Designing a minibinder against a bacterial RNase H domain

The surface this binder covers combines loops and short stretches of helix, rich in arginine and asparagine, with a tyrosine, a histidine and a leucine among them. It belongs to a bacterial RNase H type-1 domain-containing protein, and the 69-residue binder meets it with two helices and nearby loops. All structures and binding outcomes here are computed, not measured.

Target: MVVAYIDGGSRGNPGLAGYGVCIEHPDGTLCDELYESVGVATNNVAEYRGLLAALRYFLSHEYRDAIIRSDSQLLVRQMRGEYRVRHSGLRLLYKEACELVDQLGQINFEHVPREMNVNADRLANLAMDQAEAITD

Starting binder: MPDFTEAEQDAIFAFVRRIVPGSREGADDYALNAIKQIEAARRGEPPSEGYSPEFYRVLAEVRQFVRDQ

Modelled complex:
């Protein structure tokens, strides 16, 4: 069982976008860190791309029991089935996330305050900083 | 009460789609971010920063729309 913190951001929104994922063991020790730029996108698209990265990581490493934490209450409620996904650009990403959750089986979503999500935020900014250095 | 109902979200998306020119995806992103900002404020959380000036104009319009409900 692992805990993944996810975040996404965009410089200009839309603009240079990226995500960060900080994965921890249950005792809080670091398991892994993922980050990647995703080109020009909105923060909401970047955030869902971070979700997909975490879910794919779980599948490839056989973590079938995990907690995903996000500072987006709306993402958490969408993934819990409590809110419909109305954003036209997120529907395919949402569908893919649901399919991965179904394959994994024991994925739970939790909201955390932004100040508790700082490592994922840092990783998202690292991704965007690297991409920005190329485009300036 | 901090979180919008499904009907309120439908209304906000429809409103933003009417007032934002351009792509539906762009309008939908503004609507989603406006909902996030307002819900965060209702929970007593600091809002996200770094959005475009156009977004903040849209957010002001959404806040007024919500107050008028």
């Amino acid at each position: 069982m692992v805990v993944a913190y996810i975040d996404g951001g965009s410089r200009g929104n839309p603009g240079l976008a990226g995500y960060g994922v900080c994965i921890e063991h249950p005792d809080g020790t670091l398991c892994d860190e993922l980050y990647e730029s995703v080109g020009v996108a909105t923060n909401n698209v970047a955030e869902y791309r971070g979700l997909l990265a975490a879910l794919r990581y779980f599948l490839s490493h056989e973590y079938r029991d995990a907690i995903i934490r996000s500072d987006s209450q709306l993402l958490v409620r969408q993934m819990r089935g409590e809110y419909r996904v109305r954003h036209s650009g997120l529907r395919l990403l949402y569908k893919e996330a649901c399919e991965l959750v179904d394959q994994l089986g024991q994925i739970n979503f939790e909201h955390v305050p932004r100040e508790m999500n700082v490592n994922a935020d840092r990783l998202a900014n690292l991704a965007m900083d690297q991409a920005e250095a190329i485009t300036d | 009460m901090p979180d919008f109902t499904e009907a309120e979200q439908d209304a906000i998306f429809a409103f933003v789609r009417r007032i934002v020119p351009g792509s539906r995806e762009g309008a939908d992103d503004y609507a989603l971010n406006a909902i996030k900002q307002i819900e965060a404020a209702r929970r007593g959380e600091p809002p996200s920063e770094g959005y475009s000036p156009e977004f903040y104009r849209v957010l002001a319009e959404v806040r007024q729309f919500v107050r008028d409900q």

Edits are always to the binder. Each variant is built on the baseline, the best design so far, and compared with it.

What does R17G+E39L do? R17, in helix 1, hydrogen-bonds to the backbone of target R86, and E39, in helix 2, to target Y83. The pair is predicted to destabilize the complex greatly, and no reliable pose emerges. Neither new side chain can form those bonds, and glycine may also weaken the helix.

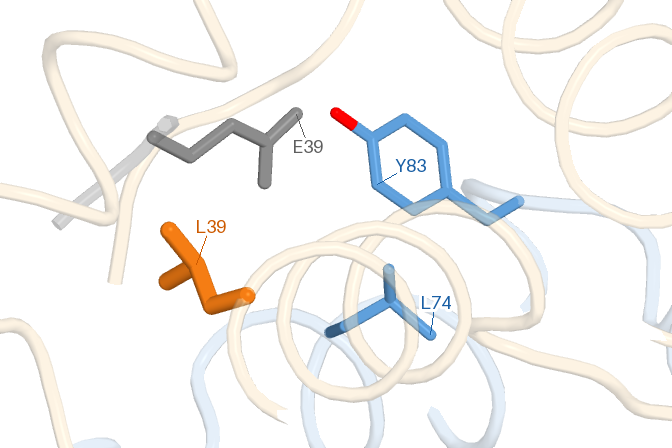
E39L laid onto the earlier pose near target L74 and Y83, with the old side chain gray, the new one orange and target residues blue. The close-ups each come from a single predicted structure, whose polar contacts are dashed; the text follows the consensus of the predictions, so the two can differ.

How does E6F+D29N+E39D fare? E6 forms salt bridges with target R84 and R86, D29 hydrogen-bonds to target T42, N44 and H87, and E39 reaches target Y83. The variant comes out far behind in the prediction. Its placement is uncertain, but removing negative charge against a basic surface is a plausible cause.

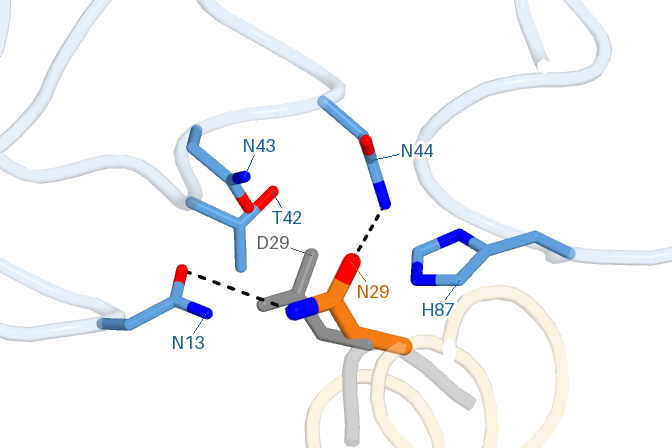
D29N with target N13, T42, N43, N44 and H87.

Now consider L32F+E39R, where L32 rests against target N44, L74 and H87 and E39 bonds to target Y83. What follows? Binding is predicted to be much weaker, with no dependable pose. Phenylalanine may crowd the site, while arginine brings positive charge toward the target's own arginines.

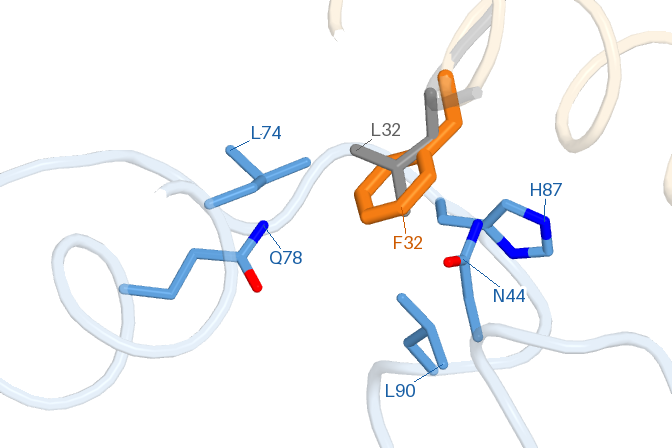
L32F with target N44, L74, Q78, H87 and L90.

What about E25T+S48E? E25 lies against target H87 and G89, while S48, in a loop, only grazes target R114. These edits are expected to hurt badly. The model cannot place the binder with confidence, and the modest original contacts do not explain why.

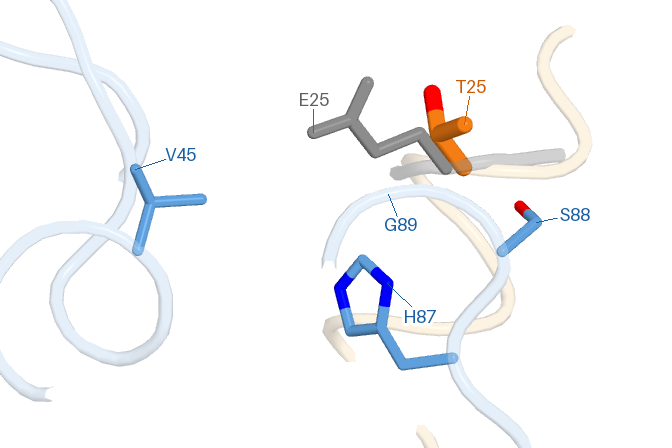
E25T with target V45, H87, S88 and G89.

Where does Q9L+N33D+S48A lead? Q9 lies against target Y83 and R86, hydrogen-bonding to the latter; N33 bonds to target N43 and N44; S48 brushes target R114. The combination is predicted to improve binding and becomes the baseline. L9 keeps the packing without the hydrogen bond, D33 bonds to target N13 and N44, and A48 makes no lasting contact. Binder P2 and D3 also engage target Y83. Leucine may suit the tyrosine ring and the arginine's hydrocarbon stem, though no edit is tested alone.

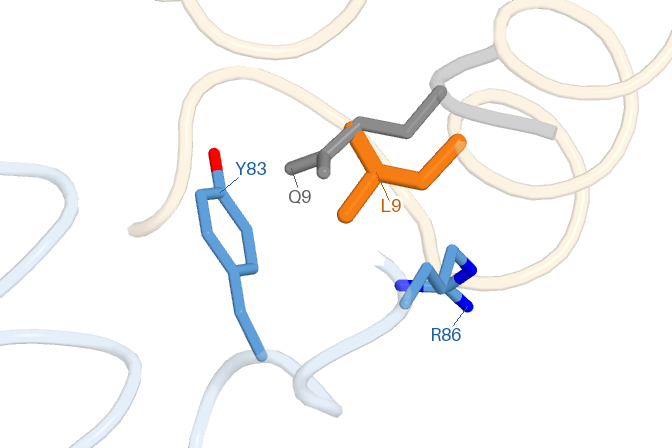
Q9L with target Y83 and R86.

What is the effect of T5S+A11R+L32D? T5 and A11 have no steady partners, while L32 touches target N44, L74 and H87. This variant is predicted to bind far more tightly, and all three edits are carried forward. S5 and R11 stay out of contact, and D32 still meets target L74 and H87. Added negative charge may complement the basic surface, but the contacts do not explain so large a gain.

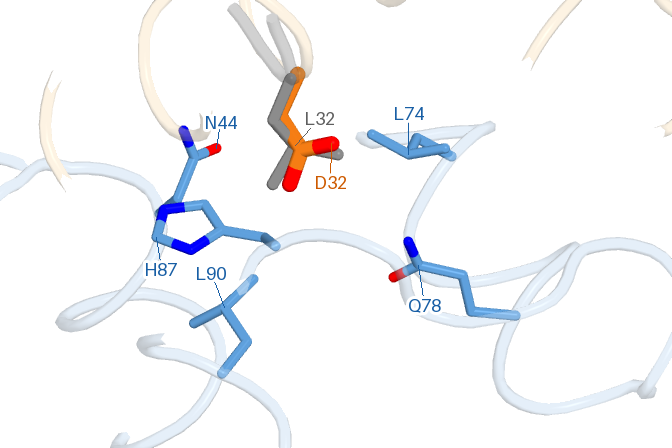
L32D with target N44, L74, Q78, H87 and L90.

How does D32A+D33T+R43K compare? D32 sits against target L74 and H87, D33 bonds to target N13, N43 and N44, and R43 packs and hydrogen-bonds with target Q73 and H111. It comes out behind in the prediction. A32 hardly reaches the target, T33 bonds only to target N44, and K43 keeps its packing but loses its bonds and sits near the like-charged target R77. The thinner polar network probably accounts for the drop.

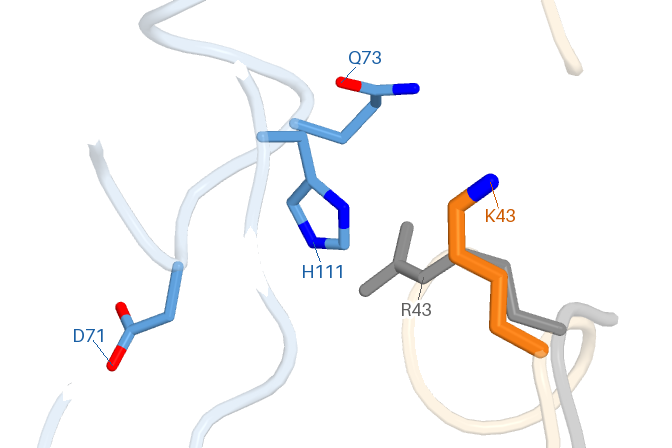
R43K with target D71, Q73 and H111.

What happens with L9F+E39L+Y51P? L9 lies on target Y83 and R86, E39 pairs with target R77 and bonds to target Y83, and Y51 skims target N13 and N43. The edits are predicted to impair binding severely. P51 settles against target N13, but F9 only brushes target Y83 and L39 loses contact. The grip around that tyrosine seems to loosen.

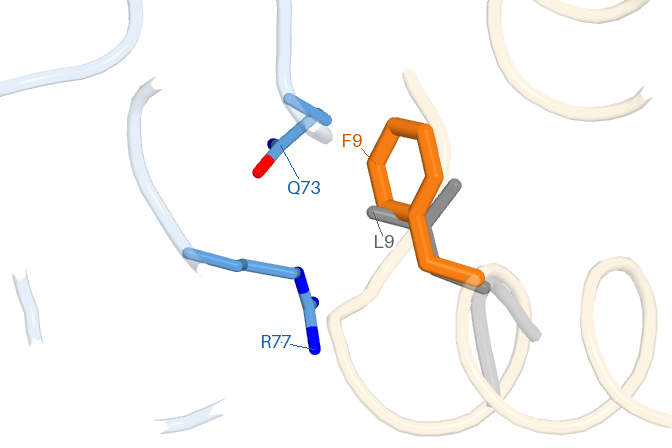
L9F, with the old binder laid onto the new pose, near target Q73 and R77.

Take F4W+D29Y: F4 bonds through its backbone to target Y83, and D29 bonds to target T42, N44 and H87. What results? The prediction puts it far behind, without a trustworthy pose. Tyrosine may be too large for the polar niche that aspartate fills, although tryptophan could also disturb the opening loop.

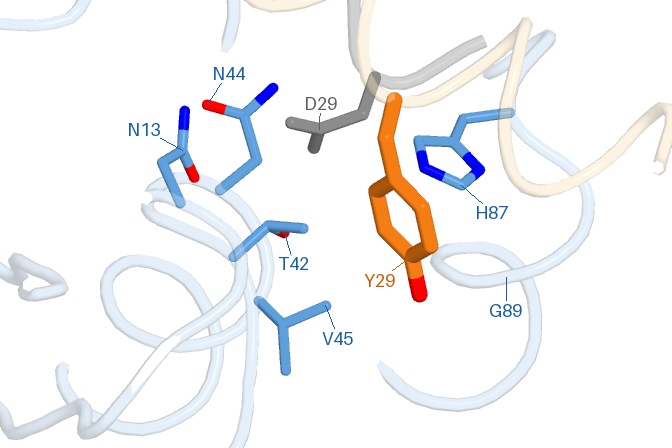
D29Y with target N13, T42, N44, V45, H87 and G89.

What does R24E+K36E change? R24 is at the fringe, by target S88, while K36 bonds to target N44, pairs with target E47 and lies along target L74. Weaker binding is predicted. The pose shifts, E24 stays peripheral, and E36 rests on target Q73 instead. Repulsion from target E47 is a likely reason, suggesting that acidity does not suit every position.

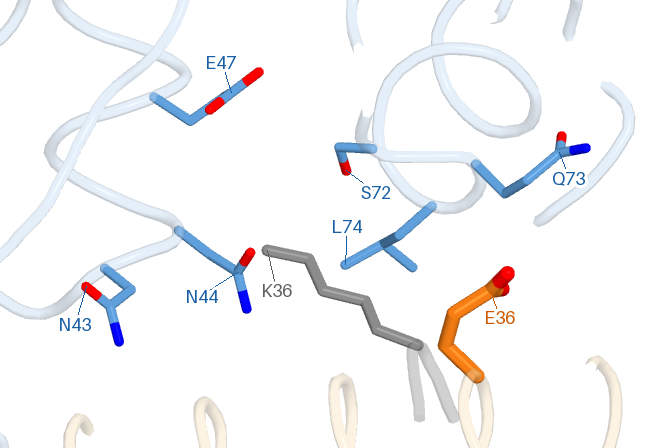
K36E with target N43, N44, E47, S72, Q73 and L74.

And E6A+D10N+E25Q? E6 and D10 both form salt bridges with target R84 and R86, and E25 touches target G89. The set is predicted to destabilize the complex sharply. The binder adopts a different pose, with A6 grazing target R77, N10 bonding to it and Q25 against target H87. The lost salt bridges probably held helix 1 in place.

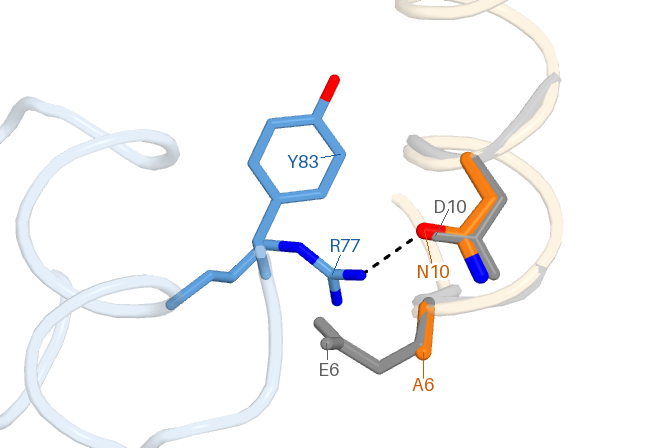
E6A and D10N, with the old binder laid onto the new pose, near target R77 and Y83.

How do the loop edits P2I+F4M+P46F play out? P2 rests on target Y83, while the backbones of F4 and P46 bond to target Y83 and R114, respectively. They are expected to hurt. Both backbone bonds survive, but I2 loses contact and binder R43 no longer packs against target Q73. The prolines may have helped hold the loops in shape.

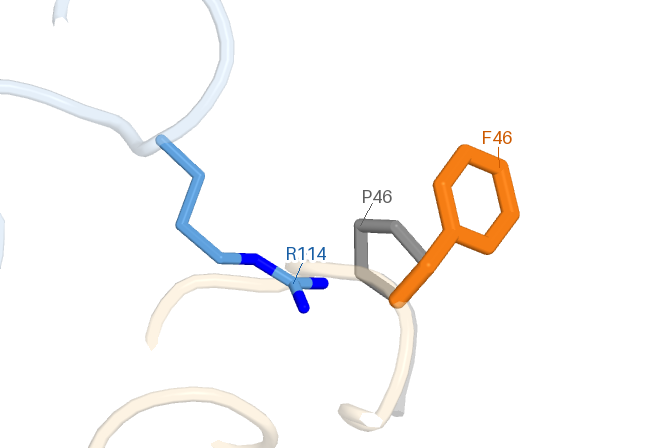
P46F with target R114.

What comes of F4V+D28T+R43Q? F4's backbone bonds to target Y83, D28 lies against target H87 and bonds to target S88, and R43 engages target Q73 and H111. Much weaker binding is predicted, and no convincing pose is found. Altering both ends of helix 2 may cost it its polar anchors.

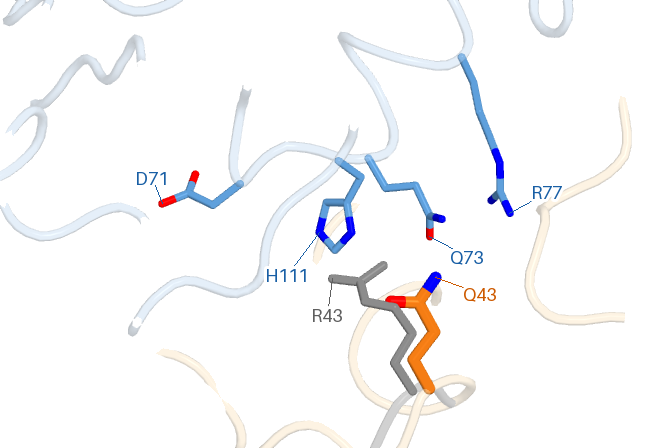
R43Q laid onto the earlier pose near target D71, Q73, R77 and H111.

What does E6D+F13Y bring? E6 has salt bridges and backbone hydrogen bonds with target R84 and R86, and F13 lies against target R86. The pair is predicted to stabilize the complex and joins the baseline. D6 releases target R84 but keeps its hold on target R86, where Y13 also packs. The shorter acid may fit better at the start of the helix, though the contacts show no obvious gain.

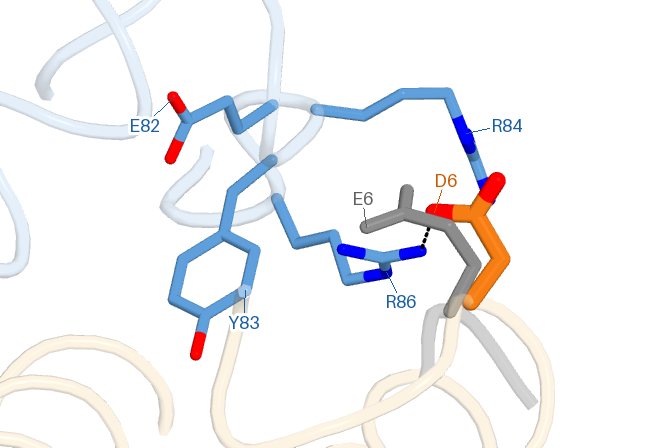
E6D with target E82, Y83, R84 and R86.

What if D6E+E45Y follows? D6 holds target R86, and E45 lies just within reach of target H111 and P113. This variant is predicted to bind more weakly. E6 regains a bond to the backbone of target R84, and Y45 packs against target H111 and P113, but binder R43 loses its hold on target Q73 and H111. Tyrosine may displace that arginine, although the longer acid could share the blame.

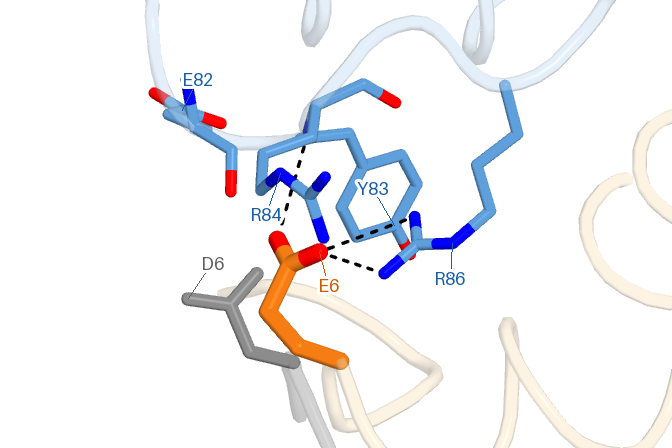
D6E with target E82, Y83, R84 and R86.

How does D10L+R24N+D33H do? D10 pairs with target R84 and R86, R24 skims target S88, and D33 bonds to target N44. It falls far behind in the prediction, leaving the pose unresolved. Leucine cannot replace the salt bridges, and histidine may fit poorly among the target's asparagines.

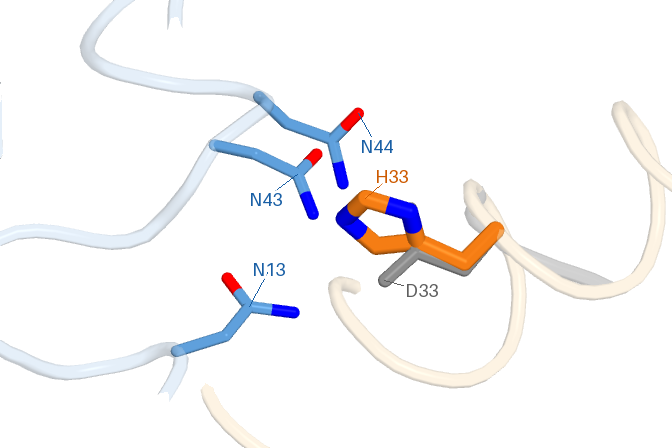
D33H laid onto the earlier pose near target N13, N43 and N44.

What is the result of D3S+D6N+D28G? D3 pairs with target R77, D6 with target R86, and D28 contacts target H87 and S88. A large loss of binding is predicted. S3 and G28 make only glancing contact, while N6 bonds to the backbone of target E82 and R84. These neutral bonds apparently cannot make up for the missing acids.

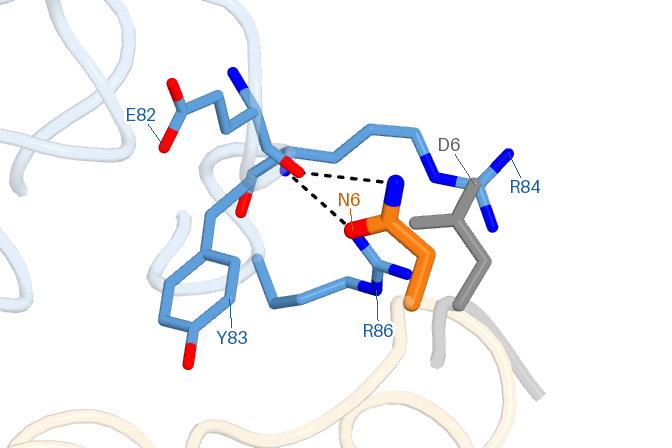
D6N with target E82, Y83, R84 and R86.

Where does Y13W+D33N+A48S land? Y13 lies on target R86, D33 bonds to target N44, and A48 brushes target R114. The edits are expected to hurt considerably. Yet W13 also reaches target H87, N33 adds a bond to target N43, and S48 bonds to target R114. Binder D29 stops packing against target H87, so crowding by tryptophan or the lost charge may outweigh the new contacts.

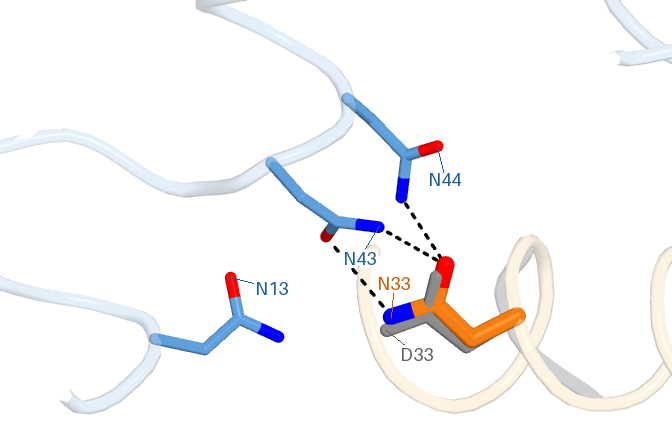
D33N with target N13, N43 and N44.

The best design overall carries T5S+E6D+Q9L+A11R+F13Y+L32D+N33D+S48A. It has a confidently modelled interface and is predicted to bind far more tightly than the starting binder.

Its sequence: MPDFSDAELDRIYAFVRRIVPGSREGADDYADDAIKQIEAARRGEPPAEGYSPEFYRVLAEVRQFVRDQ

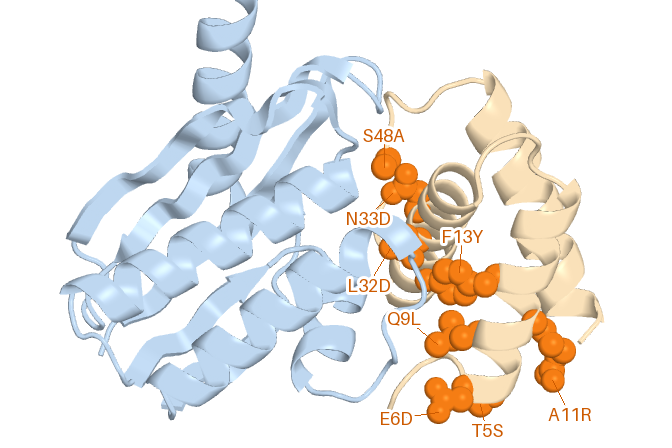
The whole final complex, with the target pale blue, the binder pale orange and side chains that differ from the start as orange spheres.

The predictions favor a largely acidic binder face, bearing in mind that every variant combines edits. Binder D3 and E39 pair with target R77, D6 with target R86, and D10 with target R84 and R86. Along helix 2, aspartates at 28, 29, 32 and 33 suit the patch formed by target T42, N44, L74, H87 and S88.

Around these acids, the predictions favor proline at 2 and leucine at 9 against target Y83, and tyrosine at 13 and arginine at 17 beside target R86. They also favor keeping lysine at 36 for target E47 and arginine at 43 for target Q73 and H111. They count against neutralizing the interface acids, reversing the charge at 36 or 39, and putting larger aromatic side chains at 9, 13, 29 or 32. Extra contacts alone do not guarantee tighter predicted binding.